A tryptophan on one of the target's helices offers a binder a broad aromatic face to pack against. The target is a carbonic anhydrase from Cystobacterineae, and the binder is an 84-residue miniprotein. Every structure and binding effect here is computed, not measured.

Target sequence: MSAPYVSRVPFESVHPKTLAVYCSDGRFTEAVEDLARHLGHPRIDTLTLPGGPALLNRWASDYLESEGFTKAARFLIESHHIEDVLLLAHAGCGYYHAKHSALGPDIAVEQQLKDLHFGAKELQTAYPHLRIHLYYVRPHGKTIEFEPILREG

Starting binder: RREELRNMTPEELEELLRGMSNEEIVEFVDEAKDAYIGDENVSRVEHEFMKNLNTLAIYADYPKVDPDAIDESIDALIKFLREN

This is the structural model for those sequences.
């Protein structure tokens, strides 16, 4: 019978202290990991769903989505003693364009960014020790661009 | 602020909202959202109420998209309160 595959990646038993929250859109997964390494975070916890971190605004989504996502984020932050959170919203998010189809694509993107800022505020209030970093992610020719978004208090 | 919202009748809330400017509606909803920051004991019904308020604020913030949407959103919010 077939033997199990043994990865060449070493196991590190100490949990990472960085959490990346982003859309489940797999086109961005490797690039998010690359960004994290660039920022000095070679390992990360991940939390993904359609719509990405903008859904941390609990009033922007259904009760079940909001409760599940929020509880998962809090569990990771508390149990793994997270110090840094990367919130990465990406361009062309089908969830957001469908959600706000009556408003049009420009307003849908604007709502995505407003939700991101409110979700970051809610998370920062619950965990004052966190360093929260916001990025808007878009294709850039054949690669991917991460535009930092400034938080103003 | 949460207590004030919980204790309002649907008629009181309707009168309040219809007397507000678009800017006042946005501010009112922003204040309501801030009052819930850190609250882990929000029921499903209360969550749906706040989601409806959030939607109302979006239309108040972009009135040219659908000029009737603000009044329609208030109507929907008040209907939700009467049914729950």
């Amino acid at each position: 019978m077939s033997a199990p595959y043994v990865s060449r990646v070493p196991f590190e038993s100490v949990h990472p202290k960085t959490l990346a929250v982003y859309c489940s859109d797999g086109r961005f997964t490797e690039a998010v990991e690359d960004l994290a390494r660039h920022l000095g975070h070679p390992r990360i916890d991940t939390l993904t769903l359609p719509g990405g971190p903008a859904l941390l605004n609990r009033w922007a989504s259904d009760y079940l989505e909001s409760e599940g996502f929020t509880k998962a984020a809090r569990f990771l932050i508390e149990s793994h003693h997270i110090e840094d959170v990367l919130l990465l919203a990406h361009a062309g998010c089908g969830y957001y364009h469908a959600k706000h189809s009556a408003l049009g694509p420009d307003i849908a993107v604007e709502q995505q960014l407003k939700d991101l800022h409110f979700g970051a505020k809610e998370l920062q209030t619950a965990y004052p020790h966190l360093r929260i970093h916001l990025y808007y992610v878009r294709p850039h020719g054949k690669t991917i661009e991460f535009e930092p978004i400034l938080r103003e208090g | 602020r949460r207590e004030e919202l919980r204790n309002m009748t649907p008629e009181e809330l309707e009168e309040l909202l219809r007397g507000m400017s678009n800017e006042e509606i946005v501010e009112f909803v922003d204040e309501a959202k801030d009052a819930y920051i850190g609250d882990e004991n929000v029921s499903r019904v209360e969550h749906e109420f706040m989601k409806n308020l959030n939607t109302l604020a979006i239309y108040a913030d972009y009135p040219k998209v659908d000029p009737d949407a603000i009044d329609e959103s208030i109507d929907a919010l008040i209907k939700f309160l009467r049914e729950n």

That tryptophan is the target's Trp59. Each step changes the best binder so far, called the reference, which at first is the starting design.

What happens with Ser43Glu, at a binder loop residue that only grazes the target's Tyr63? Computed binding goes down sharply, and no reliable pose emerges. So faint a contact does not explain the loss.

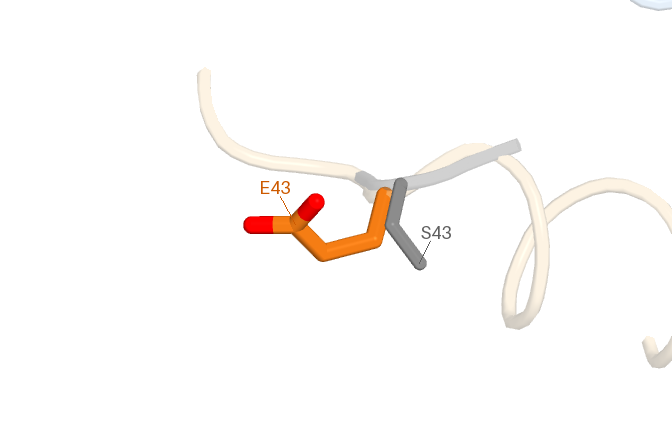
Ser43Glu overlaid on the earlier pose, with the old side chain gray, the new one orange and no target residue, otherwise blue, near enough to draw. Throughout, dashed lines are the polar contacts of just the one model drawn; a bond that most other predictions lack is treated as absent in the text.

How about Val42Ile+His47Asp? Val42 rests on the target's Trp59, while His47, in binder helix 4, hydrogen-bonds to the target backbone at Arg58 and Ser61 and packs against Trp59, Asp62 and Tyr63. The pair is predicted to bind far worse. Ile42 still meets Trp59, and Asp47 gains a salt bridge to the target's Arg58, but the histidine's backbone bonds vanish. Their loss may be the cause, though neither change is isolated.

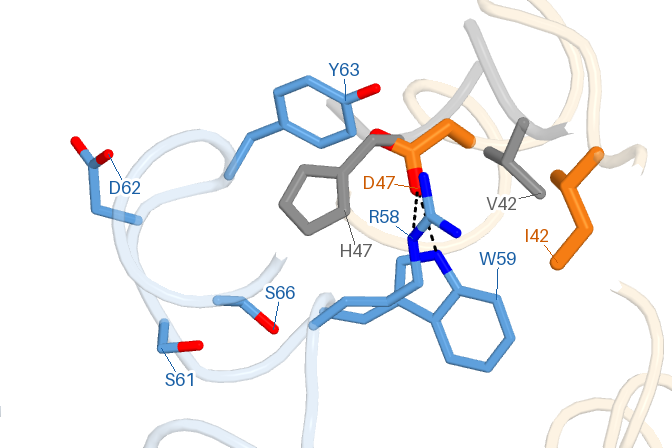
Val42Ile+His47Asp with target residues Arg58, Trp59, Ser61, Asp62 and Tyr63.

Does Lys64Glu matter, in a binder loop with no lasting target contact? It is predicted to be tolerated, and the reference stays. Glu64 finds no partner either, which probably makes the charge reversal unimportant.

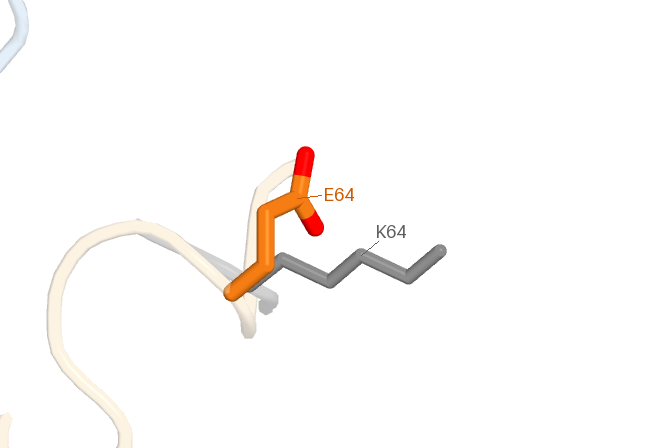
Lys64Glu, with no target residue near enough to draw.

What does His47Glu do to the position that bonds to the target backbone beside Trp59? It scores far below the reference, with no dependable pose. A carboxylate cannot donate hydrogen bonds or pack as a ring does, and it may also be repelled by the target's Asp62.

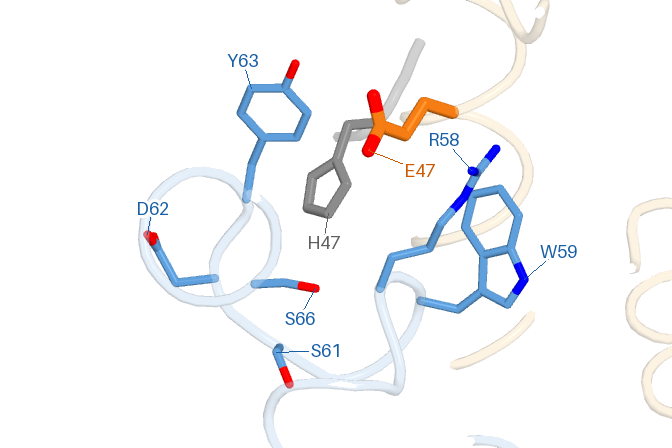
His47Glu with target residues Arg58, Trp59, Ser61, Asp62 and Tyr63.

What comes of Ile37Leu, where a binder loop lies against the target's Phe118, Lys121 and Thr125? Computed binding goes up, and this becomes the reference. Leu37 keeps those neighbours and reaches the target's Glu122, which also forms a hydrogen bond with the binder backbone at Gly38. Branching farther from the backbone probably lets leucine fit this helix surface more closely.

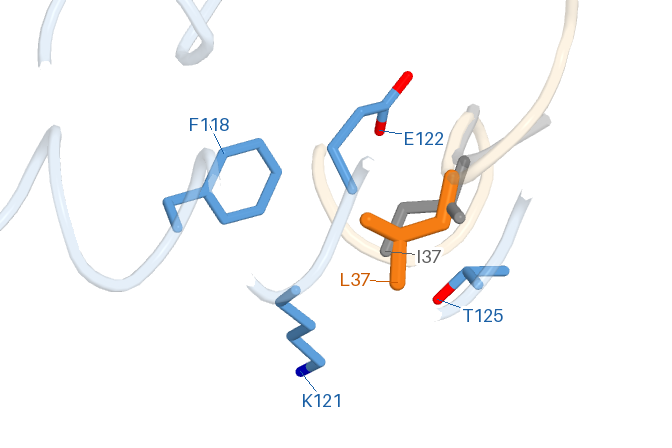
Ile37Leu with target residues Phe118, Lys121, Glu122 and Thr125.

Where does Leu37Pro+Lys51Ser lead, with Leu37 on that patch and Lys51 against the target's Ser61? The pair is predicted to be severely damaging. Ser51 bonds to the target backbone at Trp59, but Pro37 leaves the patch and merely brushes Arg58, and the binder's Asp34 loses its salt bridge to Lys121. Proline may distort the loop, though both changes could contribute.

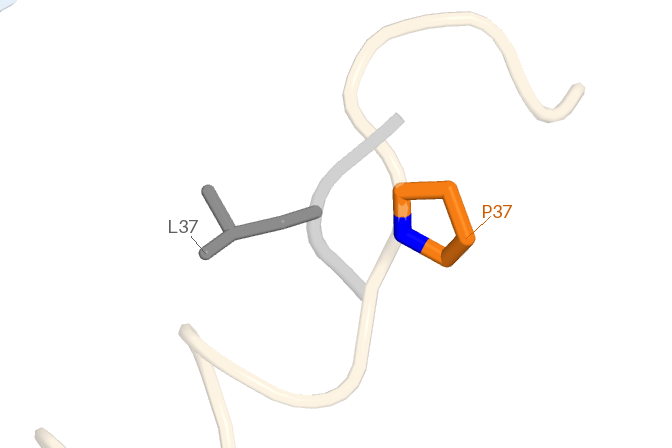
Leu37Pro, with the old binder overlaid on the new pose and no target residue near enough to draw.

What about Asp34Glu+Arg44Glu, where Asp34 pairs with the target's Lys121 and Arg44 leans on its Tyr63? Computed binding hardly moves, so neither is kept. Both contacts survive, suggesting that either acid can reach Lys121 and that packing on Tyr63 needs no positive charge.

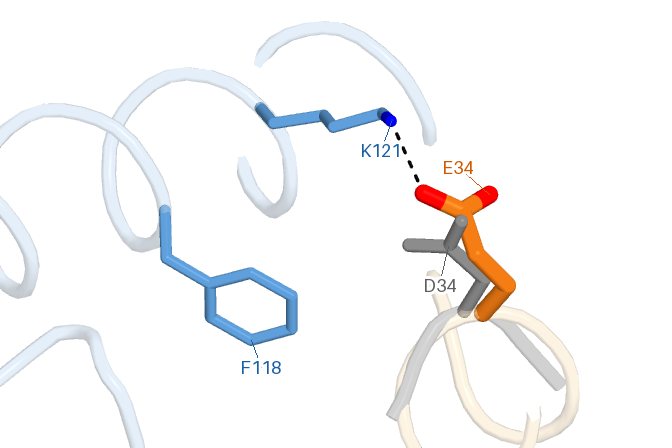
Asp34Glu with target residues Phe118 and Lys121.

How does Asn54Tyr+Glu72Lys fare? Asn54 packs on the target's Trp59 and bonds to its backbone, while Glu72, in binder helix 5, has no stable contact. The variant is predicted to bind better, and both changes enter the reference. Tyr54 gives up the backbone bond but spans the target's Trp59, Ala60, Lys99 and Asp115, hydrogen-bonding to Asp115. Lys72 stays out of contact, so the wider packing is a plausible cause, though this step cannot separate the two.

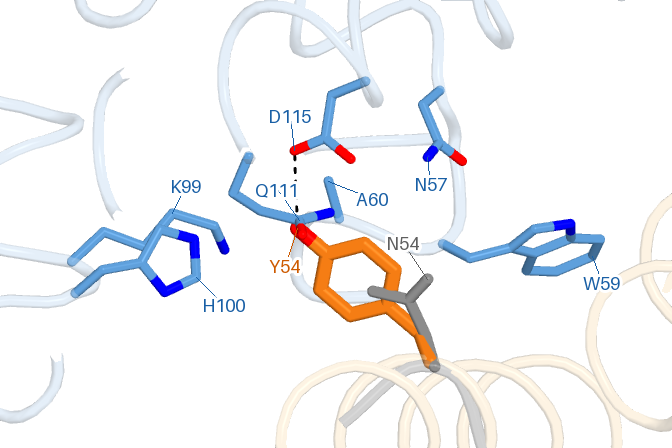
Asn54Tyr with target residues Trp59, Ala60, Lys99 and Asp115.

What follows from Tyr36Asp, when Tyr36 lies on the target's Trp59 and makes a backbone hydrogen bond with its Arg58? Computed binding goes down steeply. Asp36 still touches Trp59, but that bond disappears, and the binder's Val42 and His47 stop packing on the tryptophan. A small acid probably cannot support this cluster as a ring does.

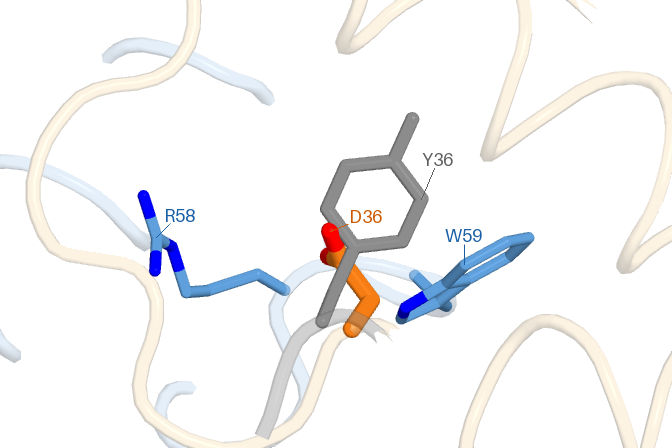
Tyr36Asp with target residues Arg58 and Trp59.

And Lys33Met+Lys51Ser, where Lys33 packs on the target's Trp59 and Phe118, and Lys51 touches Ser61 and salt-bridges to Asp62? The pair scores level with the reference and is set aside. Met33 keeps the packing, suggesting that the lysine's carbon chain is what counts, while Ser51 trades the salt bridge for a bond to Trp59's backbone. This also makes proline the likelier cause of the Leu37Pro+Lys51Ser loss.

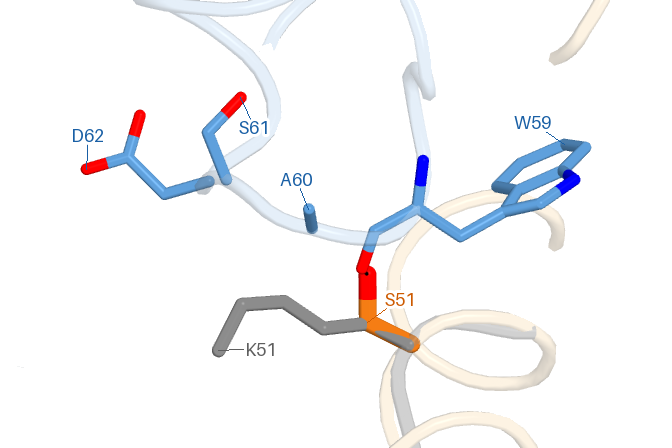
Lys51Ser with target residues Trp59, Ala60, Ser61 and Asp62.

What is the effect of Asp34Phe+Gly38Lys, given that Asp34 pairs with the target's Lys121 and Gly38 skims Arg58 and Thr125? The variant is predicted to bind much worse. Phe34 packs on Phe118 and Lys121 without a salt bridge, Lys38 meets Thr125, and the binder's Leu37 slips off Lys121. Added bulk or the loss of glycine's flexibility may displace the loop.

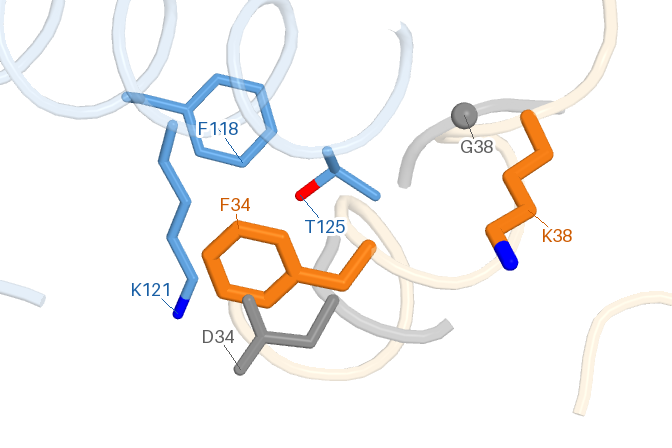
Asp34Phe+Gly38Lys with target residues Phe118, Lys121 and Thr125.

What happens when His47Leu+Tyr54Ile replaces two binder rings that touch Trp59, one bonded to the target backbone and the other to Asp115? Computed binding goes down heavily, leaving no trustworthy pose. Neither new side chain can hydrogen-bond, so hydrophobicity alone seems insufficient at one or both positions.

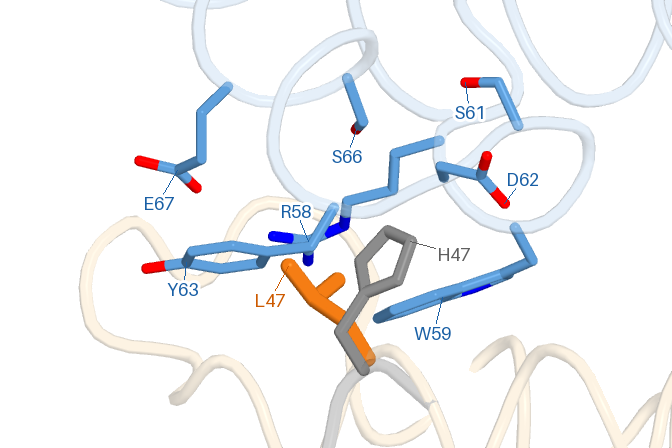
His47Leu overlaid on the earlier pose, with target residues including Arg58, Trp59, Ser61, Asp62 and Tyr63.

How does Tyr54Lys fare, where the tyrosine stretches from the target's Trp59 to its Lys99 and Asp115? It is predicted to be very damaging, and the pose becomes uncertain. Lysine could in principle pair with Asp115, but it lacks a flat packing face and may be repelled by Lys99.

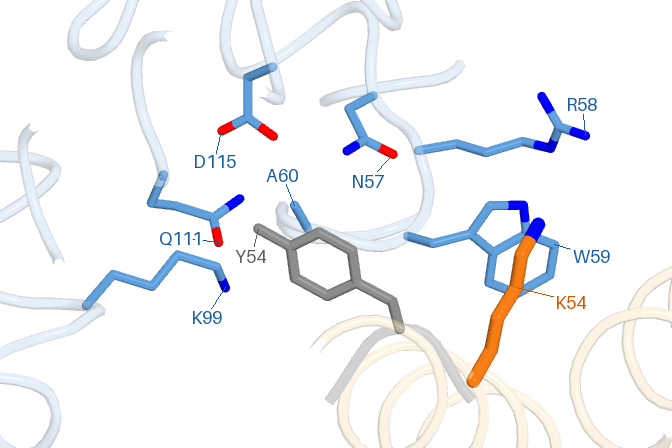
Tyr54Lys with target residues Trp59, Ala60, Lys99 and Asp115.

What of Ile58Val+Tyr62Lys? The binder's Ile58 packs on the target's Leu103 and Gln111, and its Tyr62 lies on Ile107 and Glu110, hydrogen-bonding to Glu110 and Lys114. The pair scores far below the reference. Val58 keeps its partners, while Lys62 salt-bridges to Glu110 but sits near the like-charged Lys114. A neutral hydroxyl may suit these mixed charges better, although the smaller valine could also contribute.

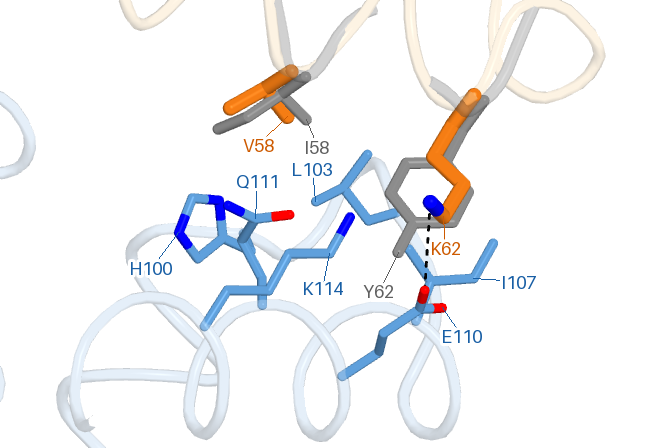
Ile58Val+Tyr62Lys with target residues Leu103, Ile107, Glu110, Gln111 and Lys114.

What if Tyr54Asn restores the original residue in place of the ring bridging the target's Trp59 and Asp115? The variant is predicted to bind worse. Asn54 regains its bond to Trp59's backbone but no longer reaches Ala60, Lys99 or Asp115. Because the binder's Lys72 is still present, this isolates a benefit from the tyrosine, probably through its reach.

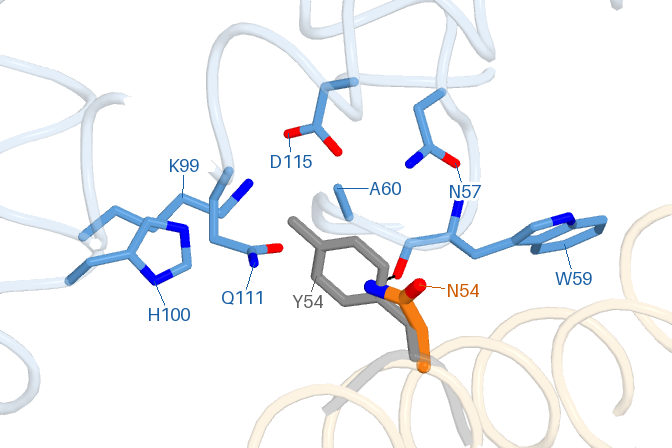
Tyr54Asn with target residues Trp59, Ala60, Lys99 and Asp115.

What does Asp34Glu do alone, at the salt bridge to the target's Lys121? Computed binding is about unchanged, and the reference stands. The bridge persists, presumably because the flexible lysine accommodates either length.

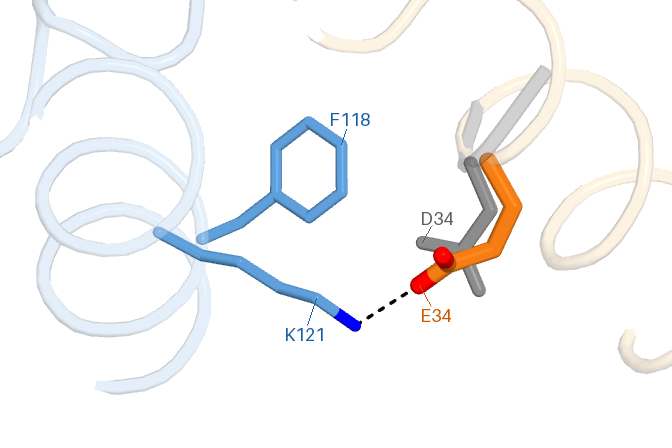
Asp34Glu with target residues Phe118 and Lys121.

And Asp34Asn, which removes the charge facing the target's Lys121? It is predicted to be tolerated, without displacing the reference. Asn34 hydrogen-bonds to the lysine, so a polar partner appears to be enough.

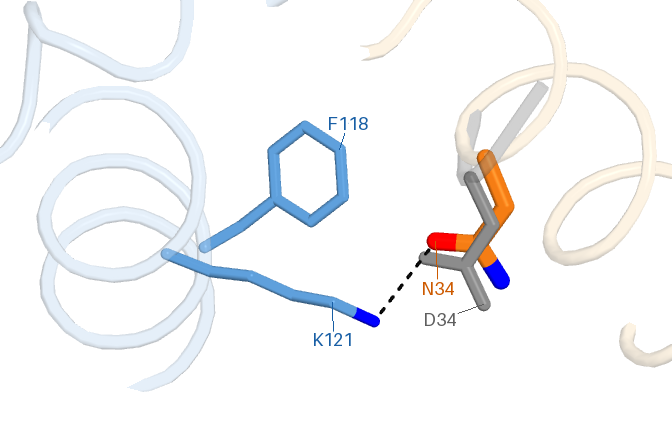
Asp34Asn with target residues Phe118 and Lys121.

How about Leu37Phe+Met50Leu, with Leu37 on the target's Phe118 patch and Met50 against its Trp59? The variant is predicted to bind far worse, and no pose is reliable. Phenylalanine may be too bulky, or leucine may fit the tryptophan less well than flexible methionine; the two cannot be separated.

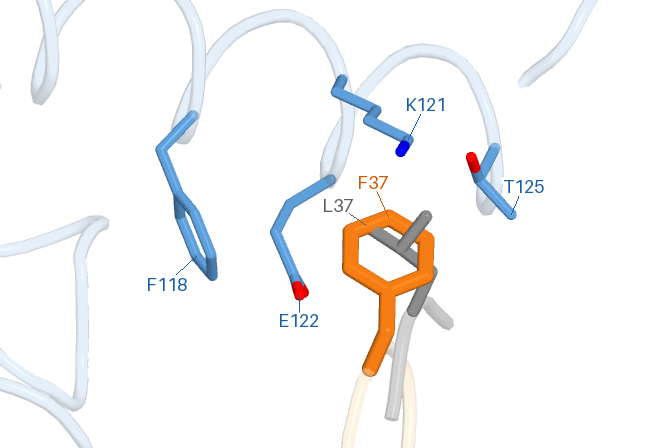
Leu37Phe with target residues Phe118, Lys121, Glu122 and Thr125.

The best design overall carries Ile37Leu+Asn54Tyr+Glu72Lys and is predicted to bind far better than the start, with a confidently modelled interface.

Final binder: RREELRNMTPEELEELLRGMSNEEIVEFVDEAKDAYLGDENVSRVEHEFMKNLYTLAIYADYPKVDPDAIDKSIDALIKFLREN

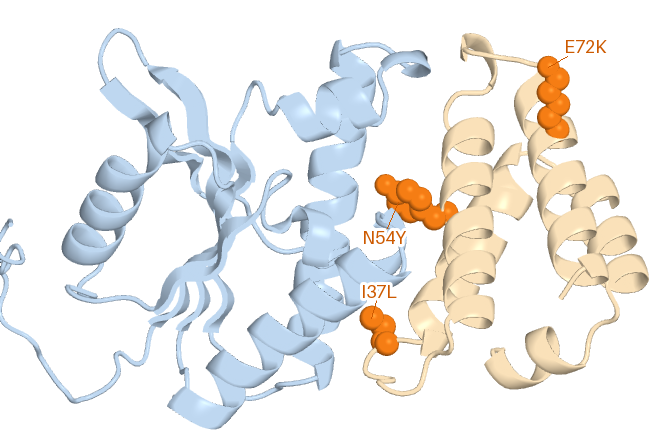
The final complex, with the target pale blue, the binder pale orange and side chains that differ from the start as orange spheres.

What does this target want? The predictions favor surrounding its Trp59 with the binder's Tyr36, Val42, His47, Met50 and Tyr54. Rings that also hydrogen-bond suit positions 47 and 54, with histidine meeting the target backbone and tyrosine reaching Asp115. On the flanks, they favor leucine at binder position 37 against the Phe118 patch, and keeping Ile58 and Tyr62 against the target's Leu103 to Lys114 stretch. Binder position 34 accepts an acid or an amide, and positions 33, 44, 51 and 64 appear flexible in charge.

The predictions disfavor acids at binder positions 36, 43 and 47, and lysine at 54. Proline or phenylalanine at 37, added bulk at 34 and 38, and lysine at 62 also look risky, though each appears only in a paired change. A new salt bridge is no assurance of better predicted binding when it costs a well-placed ring.